Our target is EYQ05_04535, a UPF0102 family protein from Pseudomonadota; the sequence we use may be just one domain of it.

Target sequence: MDKRLCNSRYKRRPPGSHHWSEDIAAEFLQRQGLVLLVTNYRNRTGEIDLIMSDDQTLVFVEVKQRRDSQFGRPEESVDIAKQAKLRRTAASYLQRNDRLQSWTCRFDVVAITGSPHAPVCRWIQNAFH

The site spans the end of a helix, an adjoining hydrophobic strand and two nearby loops. Against it we set a nanobody, numbered sequentially along its chain and not by an antibody scheme.

Starting nanobody: QVQLAESGGGLVQAGGSLRLSCAASGRNFRAPYMGWFRQAPGKERDFVAGIYWDNGRTYYADSVKGRFTITRDNYKNTLYLQMDSLKPEDTAVYYCKGFIRDLSLSRLYNVWGQGTLVTVSS

A model of the two together, with the target as the first chain:
Amino acid sequence: MDKRLCNSRYKRRPPGSHHWSEDIAAEFLQRQGLVLLVTNYRNRTGEIDLIMSDDQTLVFVEVKQRRDSQFGRPEESVDIAKQAKLRRTAASYLQRNDRLQSWTCRFDVVAITGSPHAPVCRWIQNAFH
Amino acid sequence: QVQLAESGGGLVQAGGSLRLSCAASGRNFRAPYMGWFRQAPGKERDFVAGIYWDNGRTYYADSVKGRFTITRDNYKNTLYLQMDSLKPEDTAVYYCKGFIRDLSLSRLYNVWGQGTLVTVSS
Repeated sequence: MDKRLCNSRYKRRPPGSHHWSEDIAAEFLQRQGLVLLVTNYRNRTGEIDLIMSDDQTLVFVEVKQRRDSQFGRPEESVDIAKQAKLRRTAASYLQRNDRLQSWTCRFDVVAITGSPHAPVCRWIQNAFH
Repeated sequence: QVQLAESGGGLVQAGGSLRLSCAASGRNFRAPYMGWFRQAPGKERDFVAGIYWDNGRTYYADSVKGRFTITRDNYKNTLYLQMDSLKPEDTAVYYCKGFIRDLSLSRLYNVWGQGTLVTVSS
């Protein structure tokens, strides 16, 4: 048990709420050189799948999994209601982290298709504002 | 505040090896992440390898996986990149990057070194 206390992937994840696609997306972005700050951020305003840094830019990431997208039609958009919720949750994160308030921000999407053994990642930077 | 200094670059023949070092200097800080990037002339800066302090996890660009090894000396706040089986396409200026937690000022920021040149001749 104490071997897993330092692993951020097990921290604060309710049963059945996390998905292998989030782990795949995090690893993919880390291999692009982004620094992972938080996985599965939750507060009263909502949830953000991944929070990363790209230099002095905070990158709030929505991970989307599409099973029916056999390499042809990935669903990459985030609807207007979800966008508003993500913006409110990101603002709350910034308010609770004074050390980051001078950073610029962006919202990215990582769309995952395929299986855990053969995932296909599409990274949409600045997916919405 | 925190400064990063790379060393160990130079000229090496294809198939050879080099070891790069990046020393982080400063007071009252932590570096939860450090990594290596490289930039060939006229190209964008590309990720090479990164290591997280808290869990020791390492990440590599596909182009260097199996040939390069990133390590970190906890006592010296020094990052290393062992580069084996070097190829001419590995020729670049190599930059160290650190994600810094300044404990005195309670700040988080990324910092870059000034770079060290690696030239791999055929």

Every structure and binding outcome here comes from computation, and none from a laboratory measurement.

On the target, the helix offers E27, Q30 and R31, the strand V35, L36 and L37, and the loops D55, Q56 and the stretch from R99 to W103. Each trial starts from the best design so far, which we call the working design. Replacements are always in the nanobody.

## Trial 1: R57Q and F99H

We begin with R57Q and F99H. R57, in CDR2, has no steady contact with the target, while F99, in CDR3, rests against target V35, L37 and W103.

In this variant, the predicted interaction is greatly weakened, so we keep the starting design. No reliable binding pose emerges. A polar histidine may suit that hydrophobic patch poorly, but we cannot separate the two replacements.

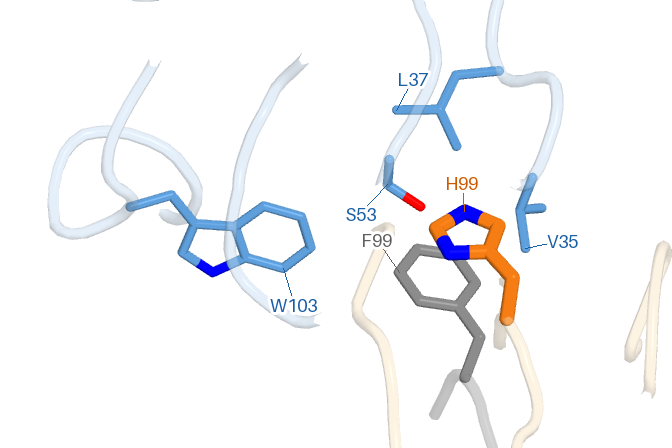
F99H beside target V35, L37 and W103, with the old side chain gray, the new one orange and the target's residues blue. The close-ups each come from a single predicted structure, whose polar contacts are dashed; only those that persist from model to model count as bonds in the text.

## Trial 2: S106N

Now take S106N. This CDR3 serine only grazes target R99.

The S106N variant is predicted to bind more strongly, and it becomes the working design. The asparagine lies against R99, so its extra reach plausibly helps. Elsewhere, nanobody Y52 loses its packing with target L36, and nanobody K65 approaches the similarly charged target R31.

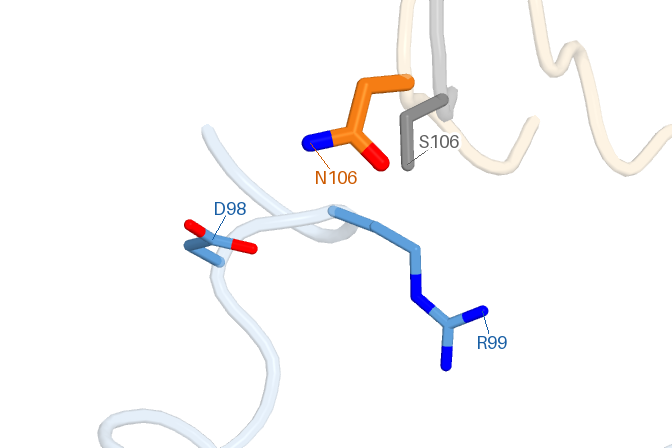
S106N with target D98 and R99.

## Trial 3: D54M, N55Q and F99I

Here we combine D54M, N55Q and F99I. The first two positions, in CDR2, make no lasting contact; F99 sits on target V35, L37 and W103.

With these three, predicted binding weakens sharply, and we drop them. The complex has no dependable arrangement. Isoleucine might fit the patch badly, or the CDR2 changes might reshape their loop.

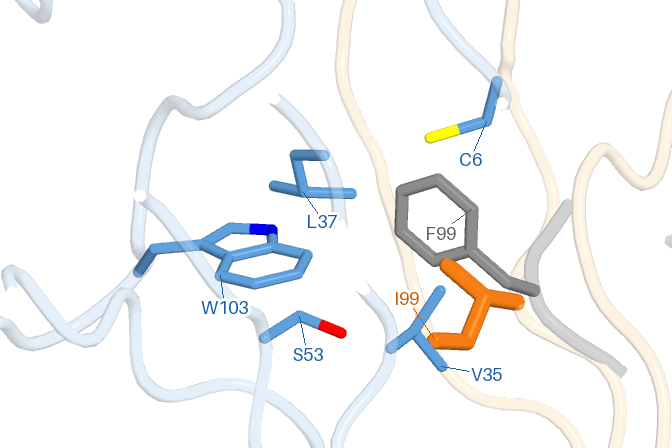
F99I near target V35, L37 and W103.

## Trial 4: R107L

Consider R107L alone. This CDR3 arginine just brushes target R99.

If R107L is tested, it is expected to come out far behind the working design, so the arginine stays. The variant finds no convincing pose. Removing a positive charge near R99 sounds harmless, and the contacts do not explain the loss.

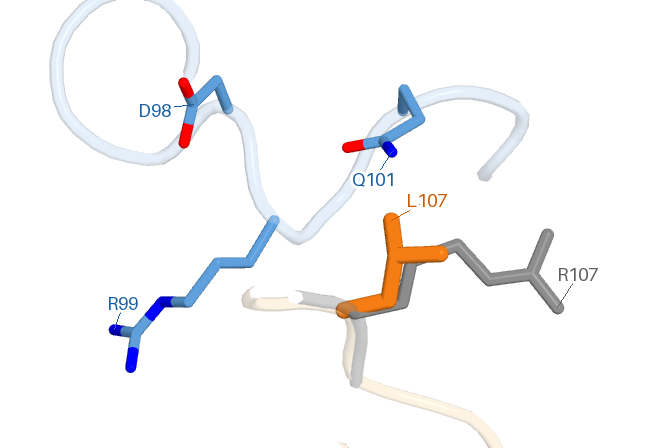
R107L near target D98, R99 and Q101.

## Trial 5: Y33A, Y59F and L108F

This trial makes Y33A, Y59F and L108F. Y33, in CDR1, leans on target V35. Y59, in CDR2, lies against target E27 and Q30 and hydrogen-bonds to Q30. L108, in CDR3, contacts target R99 and L100, and its backbone bonds to W103.

Binding-wise, the variant is predicted to be badly impaired, and we leave it. Its placement on the target is uncertain. Alanine could leave a gap over V35 and phenylalanine could crowd the loop, but no replacement is isolated.

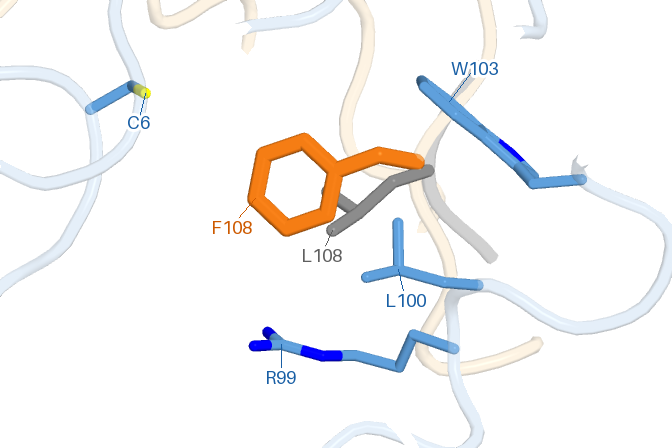
L108F near target R99, L100 and W103.

## Trial 6: R57I

We return to CDR2 with R57I. The arginine has no persistent partner on the target.

In the R57I variant, the modelled interaction is much weaker, and we keep R57. There is no trustworthy pose, and no lost contact accounts for that. Both variants lacking this arginine fare very poorly, so it may matter indirectly, and F99H need not be responsible for trial 1.

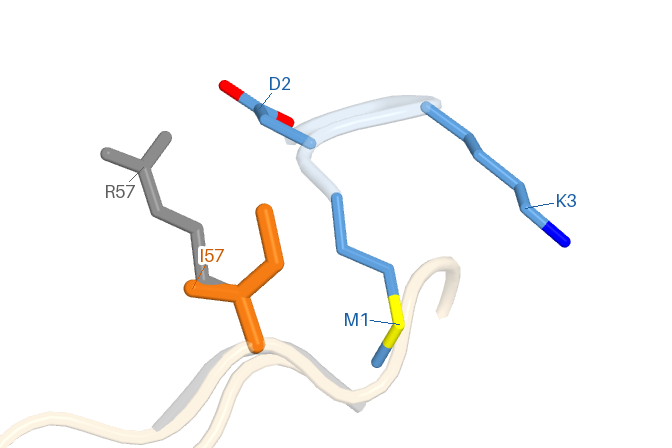
R57I with target M1, D2 and K3.

## Trial 7: Y59F, F99I and R101S

Next come Y59F, F99I and R101S. Y59 meets target E27 and Q30, and F99 covers the hydrophobic patch. Nanobody R101, in CDR3, sits close to target R99, positive beside positive.

This variant is expected to bind far less strongly, and the working design stands. No pose is well supported, even with that repulsion removed. F99I is shared with trial 3, which makes it a suspect, though it is never tried alone.

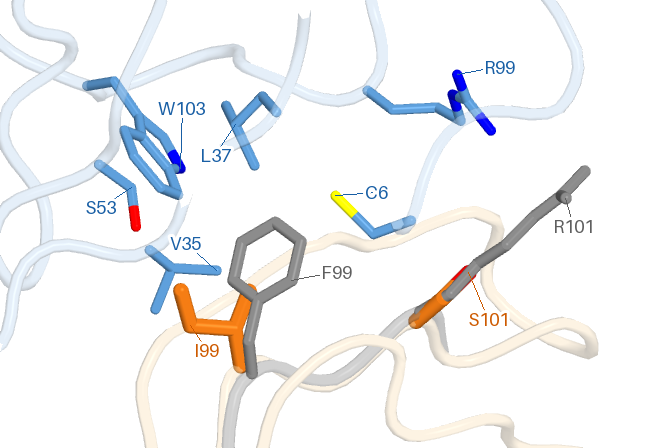
F99I and R101S near target V35, L37, R99 and W103.

## Trial 8: R107E

What about reversing a charge with R107E? The arginine, remember, has only glancing contact with target R99.

With R107E, predicted binding weakens, and we do not keep it. The glutamate also just grazes R99 and forms no salt bridge. An opposite charge at this position apparently gains little, and the contacts leave the decline unexplained.

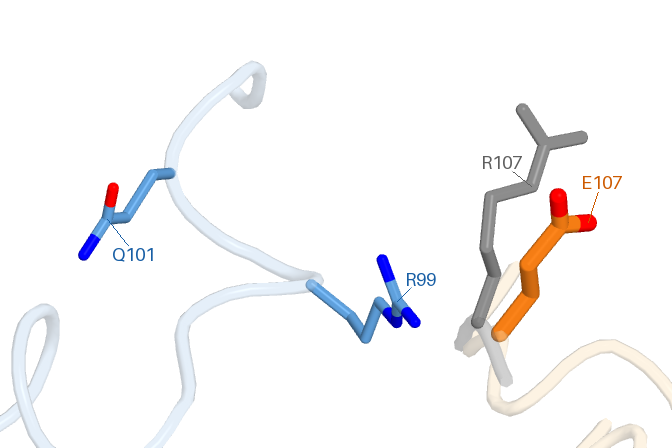
R107E with target R99 and Q101.

## Trial 9: F99L, R101D and R107L

We now make F99L, R101D and R107L, all in CDR3. F99 contacts target V35, L37 and W103, while both arginines are near target R99.

If this combination is tested, it is predicted to come out ahead, so it becomes the working design. D101 forms a salt bridge with target R99. L99 holds only W103, and L107 skims R99. Nanobody K97 and N110 lose hydrogen bonds to the target's G33 backbone and S53 respectively, and L108 stops packing against R99.

Turning repulsion into attraction is a plausible reason, though the gain belongs to the trio. Notice that R107L, so costly alone, is accommodated in this company.

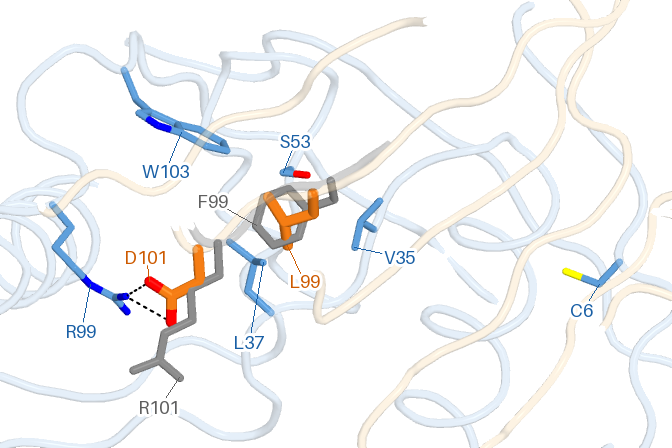
F99L and R101D with target V35, L37, R99 and W103.

## Trial 10: D101G

D101G removes the side chain that pairs with target R99.

Binding-wise, the D101G variant is computed to be severely impaired, so the aspartate stays. The nanobody no longer settles into a credible pose. This suggests the salt bridge is an anchor, although glycine may also loosen CDR3.

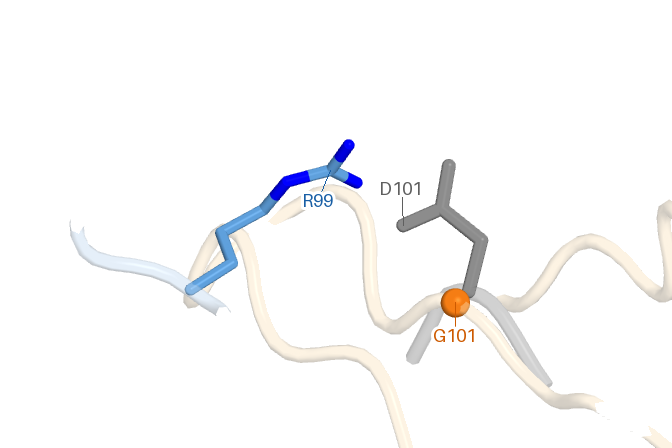
D101G near target R99.

## Trial 11: Y59K

Back at the helix, we try Y59K. The tyrosine lies along target E27 and Q30 and hydrogen-bonds to Q30.

In the Y59K variant, the predicted interaction is weakened, and we keep the tyrosine. Lysine still touches both residues, trading the hydrogen bond for a salt bridge with E27. A flat ring may serve this surface better than a flexible, charged chain.

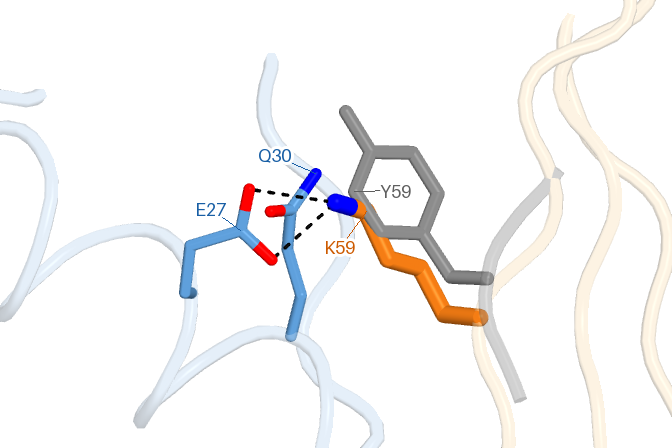
Y59K with target E27 and Q30.

## Trial 12: Y109L

Turn to Y109L, in CDR3. The tyrosine makes only marginal contact with target Q56 and W103.

The Y109L variant is predicted to bind more strongly, and we carry it forward. Leucine itself merely brushes Q56, but framework W112 gains a hydrogen bond to target D55. Perhaps a smaller side chain lets its neighbours settle.

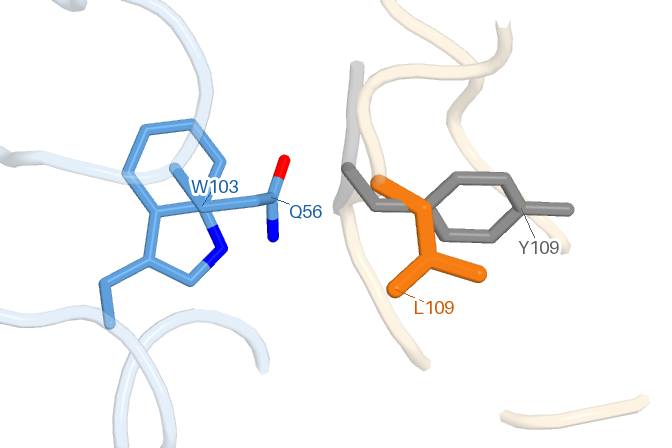
Y109L with target Q56 and W103.

## Trial 13: A31I and Y59F

Here we pair A31I with Y59F. Nanobody A31, in CDR1, has no steady contact, and Y59 still packs against target E27 and Q30, with its hydrogen bond to Q30.

With this pair, predicted binding improves, giving a new working design. I31 makes no regular contact either. F59 keeps the packing without the hydrogen bond, and nanobody D62 loses a salt bridge to target R31. The contacts do not explain the gain, nor can we assign it to one replacement, but the hydroxyl looks dispensable here.

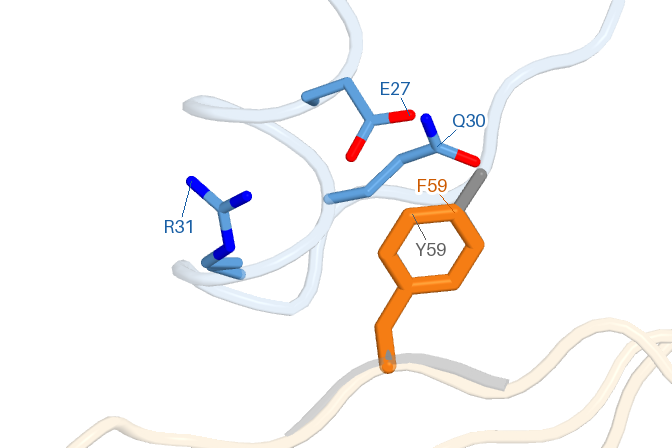
Y59F with target E27, Q30 and R31.

## Trial 14: N106H

N106H replaces the asparagine that rests against target R99.

If N106H is tested, it is expected to come out about level with the working design, which we keep. Histidine touches R99 only lightly, so close packing here may be less essential than trial 2 suggested.

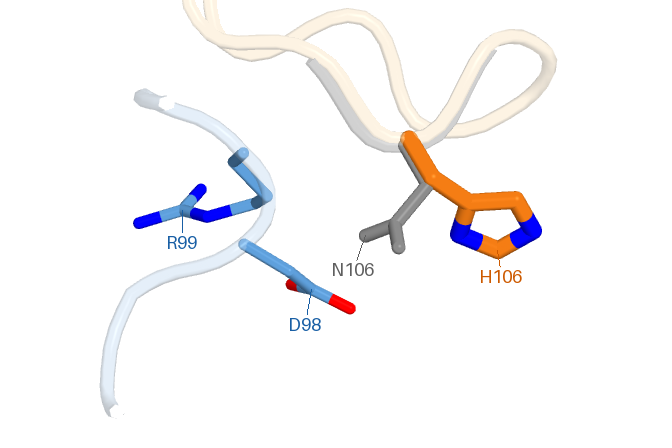
N106H with target D98 and R99.

## Trial 15: L109Q

Now consider L109Q. In the working design, this leucine skims target Q56 and S102.

Binding-wise, the L109Q variant is predicted to be essentially unchanged, and we stay with leucine. Glutamine grazes Q56 and W103. Meanwhile, nanobody L108 loses its packing with W103, and nanobody R30 nears the positive target R99. Shedding the tyrosine's bulk at position 109 may matter more than polarity.

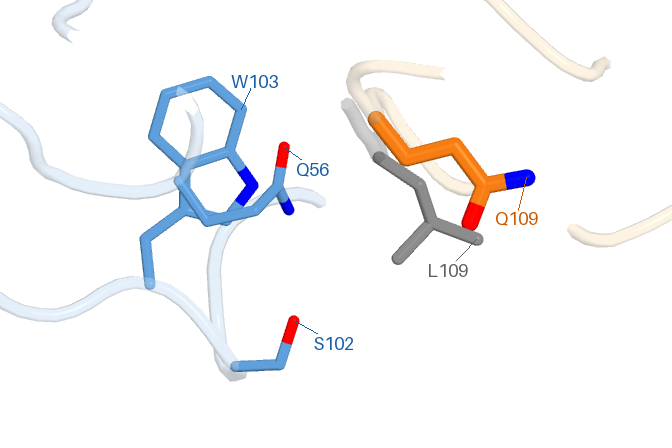
L109Q with target Q56, S102 and W103.

## Trial 16: Y52D, N106L and L109V

We combine Y52D, N106L and L109V. Y52, in CDR2, packs against target Q30 and V35 and hydrogen-bonds to Q30 and the L36 backbone. N106 contacts target R99, and L109 brushes target Q56 and S102.

In this variant, the predicted interaction is drastically weakened, and we discard it. No reliable pose remains. A short aspartate is unlikely to reproduce the tyrosine's contacts, but the other replacements may contribute.

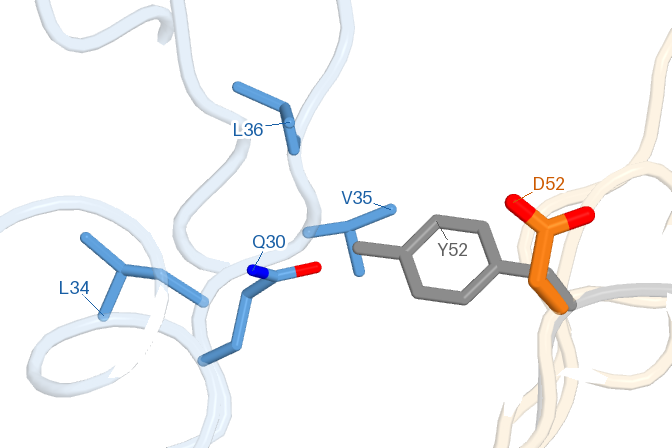
Y52D near target Q30, V35 and L36.

## What the target wants

The best design overall comes from trial 13 and carries A31I, Y59F, F99L, R101D, S106N, R107L and Y109L. It is predicted to bind far better than the start, with a confidently modelled interface.

Final nanobody: QVQLAESGGGLVQAGGSLRLSCAASGRNFRIPYMGWFRQAPGKERDFVAGIYWDNGRTFYADSVKGRFTITRDNYKNTLYLQMDSLKPEDTAVYYCKGLIDDLSLNLLLNVWGQGTLVTVSS

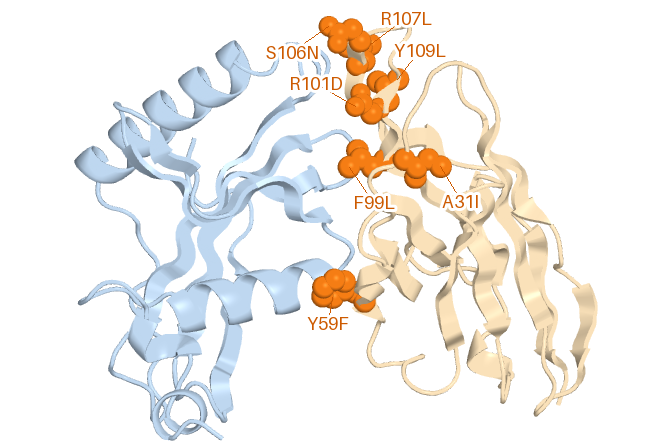
The whole final complex, target pale blue and nanobody pale orange, with side chains that differ from the start as orange spheres.

At the target's helix and strand, the predictions favor aromatic side chains: nanobody Y33 on V35, F47 on R31 to G33, Y52 between Q30 and the strand, and F59 on E27 and Q30. Of these positions, only 59 is varied alone.

At the target's loops, they favor an aspartate at nanobody position 101 paired with R99, flanked by asparagine or histidine at 106. Leucines at 99, 107 and 108 cover the stretch from target R99 to W103, and L108 adds backbone hydrogen bonds. Nanobody N110 bonds to target S53, D55 and Q56, and W112 to D55. Position 109 does well with leucine or glutamine.

The predictions argue against glycine at 101, lysine at 59 and replacing R57, despite its lack of steady contacts. They also disfavor changing R107 alone while R101 is present: leucine at 107 is favored only in the company of L99 and D101.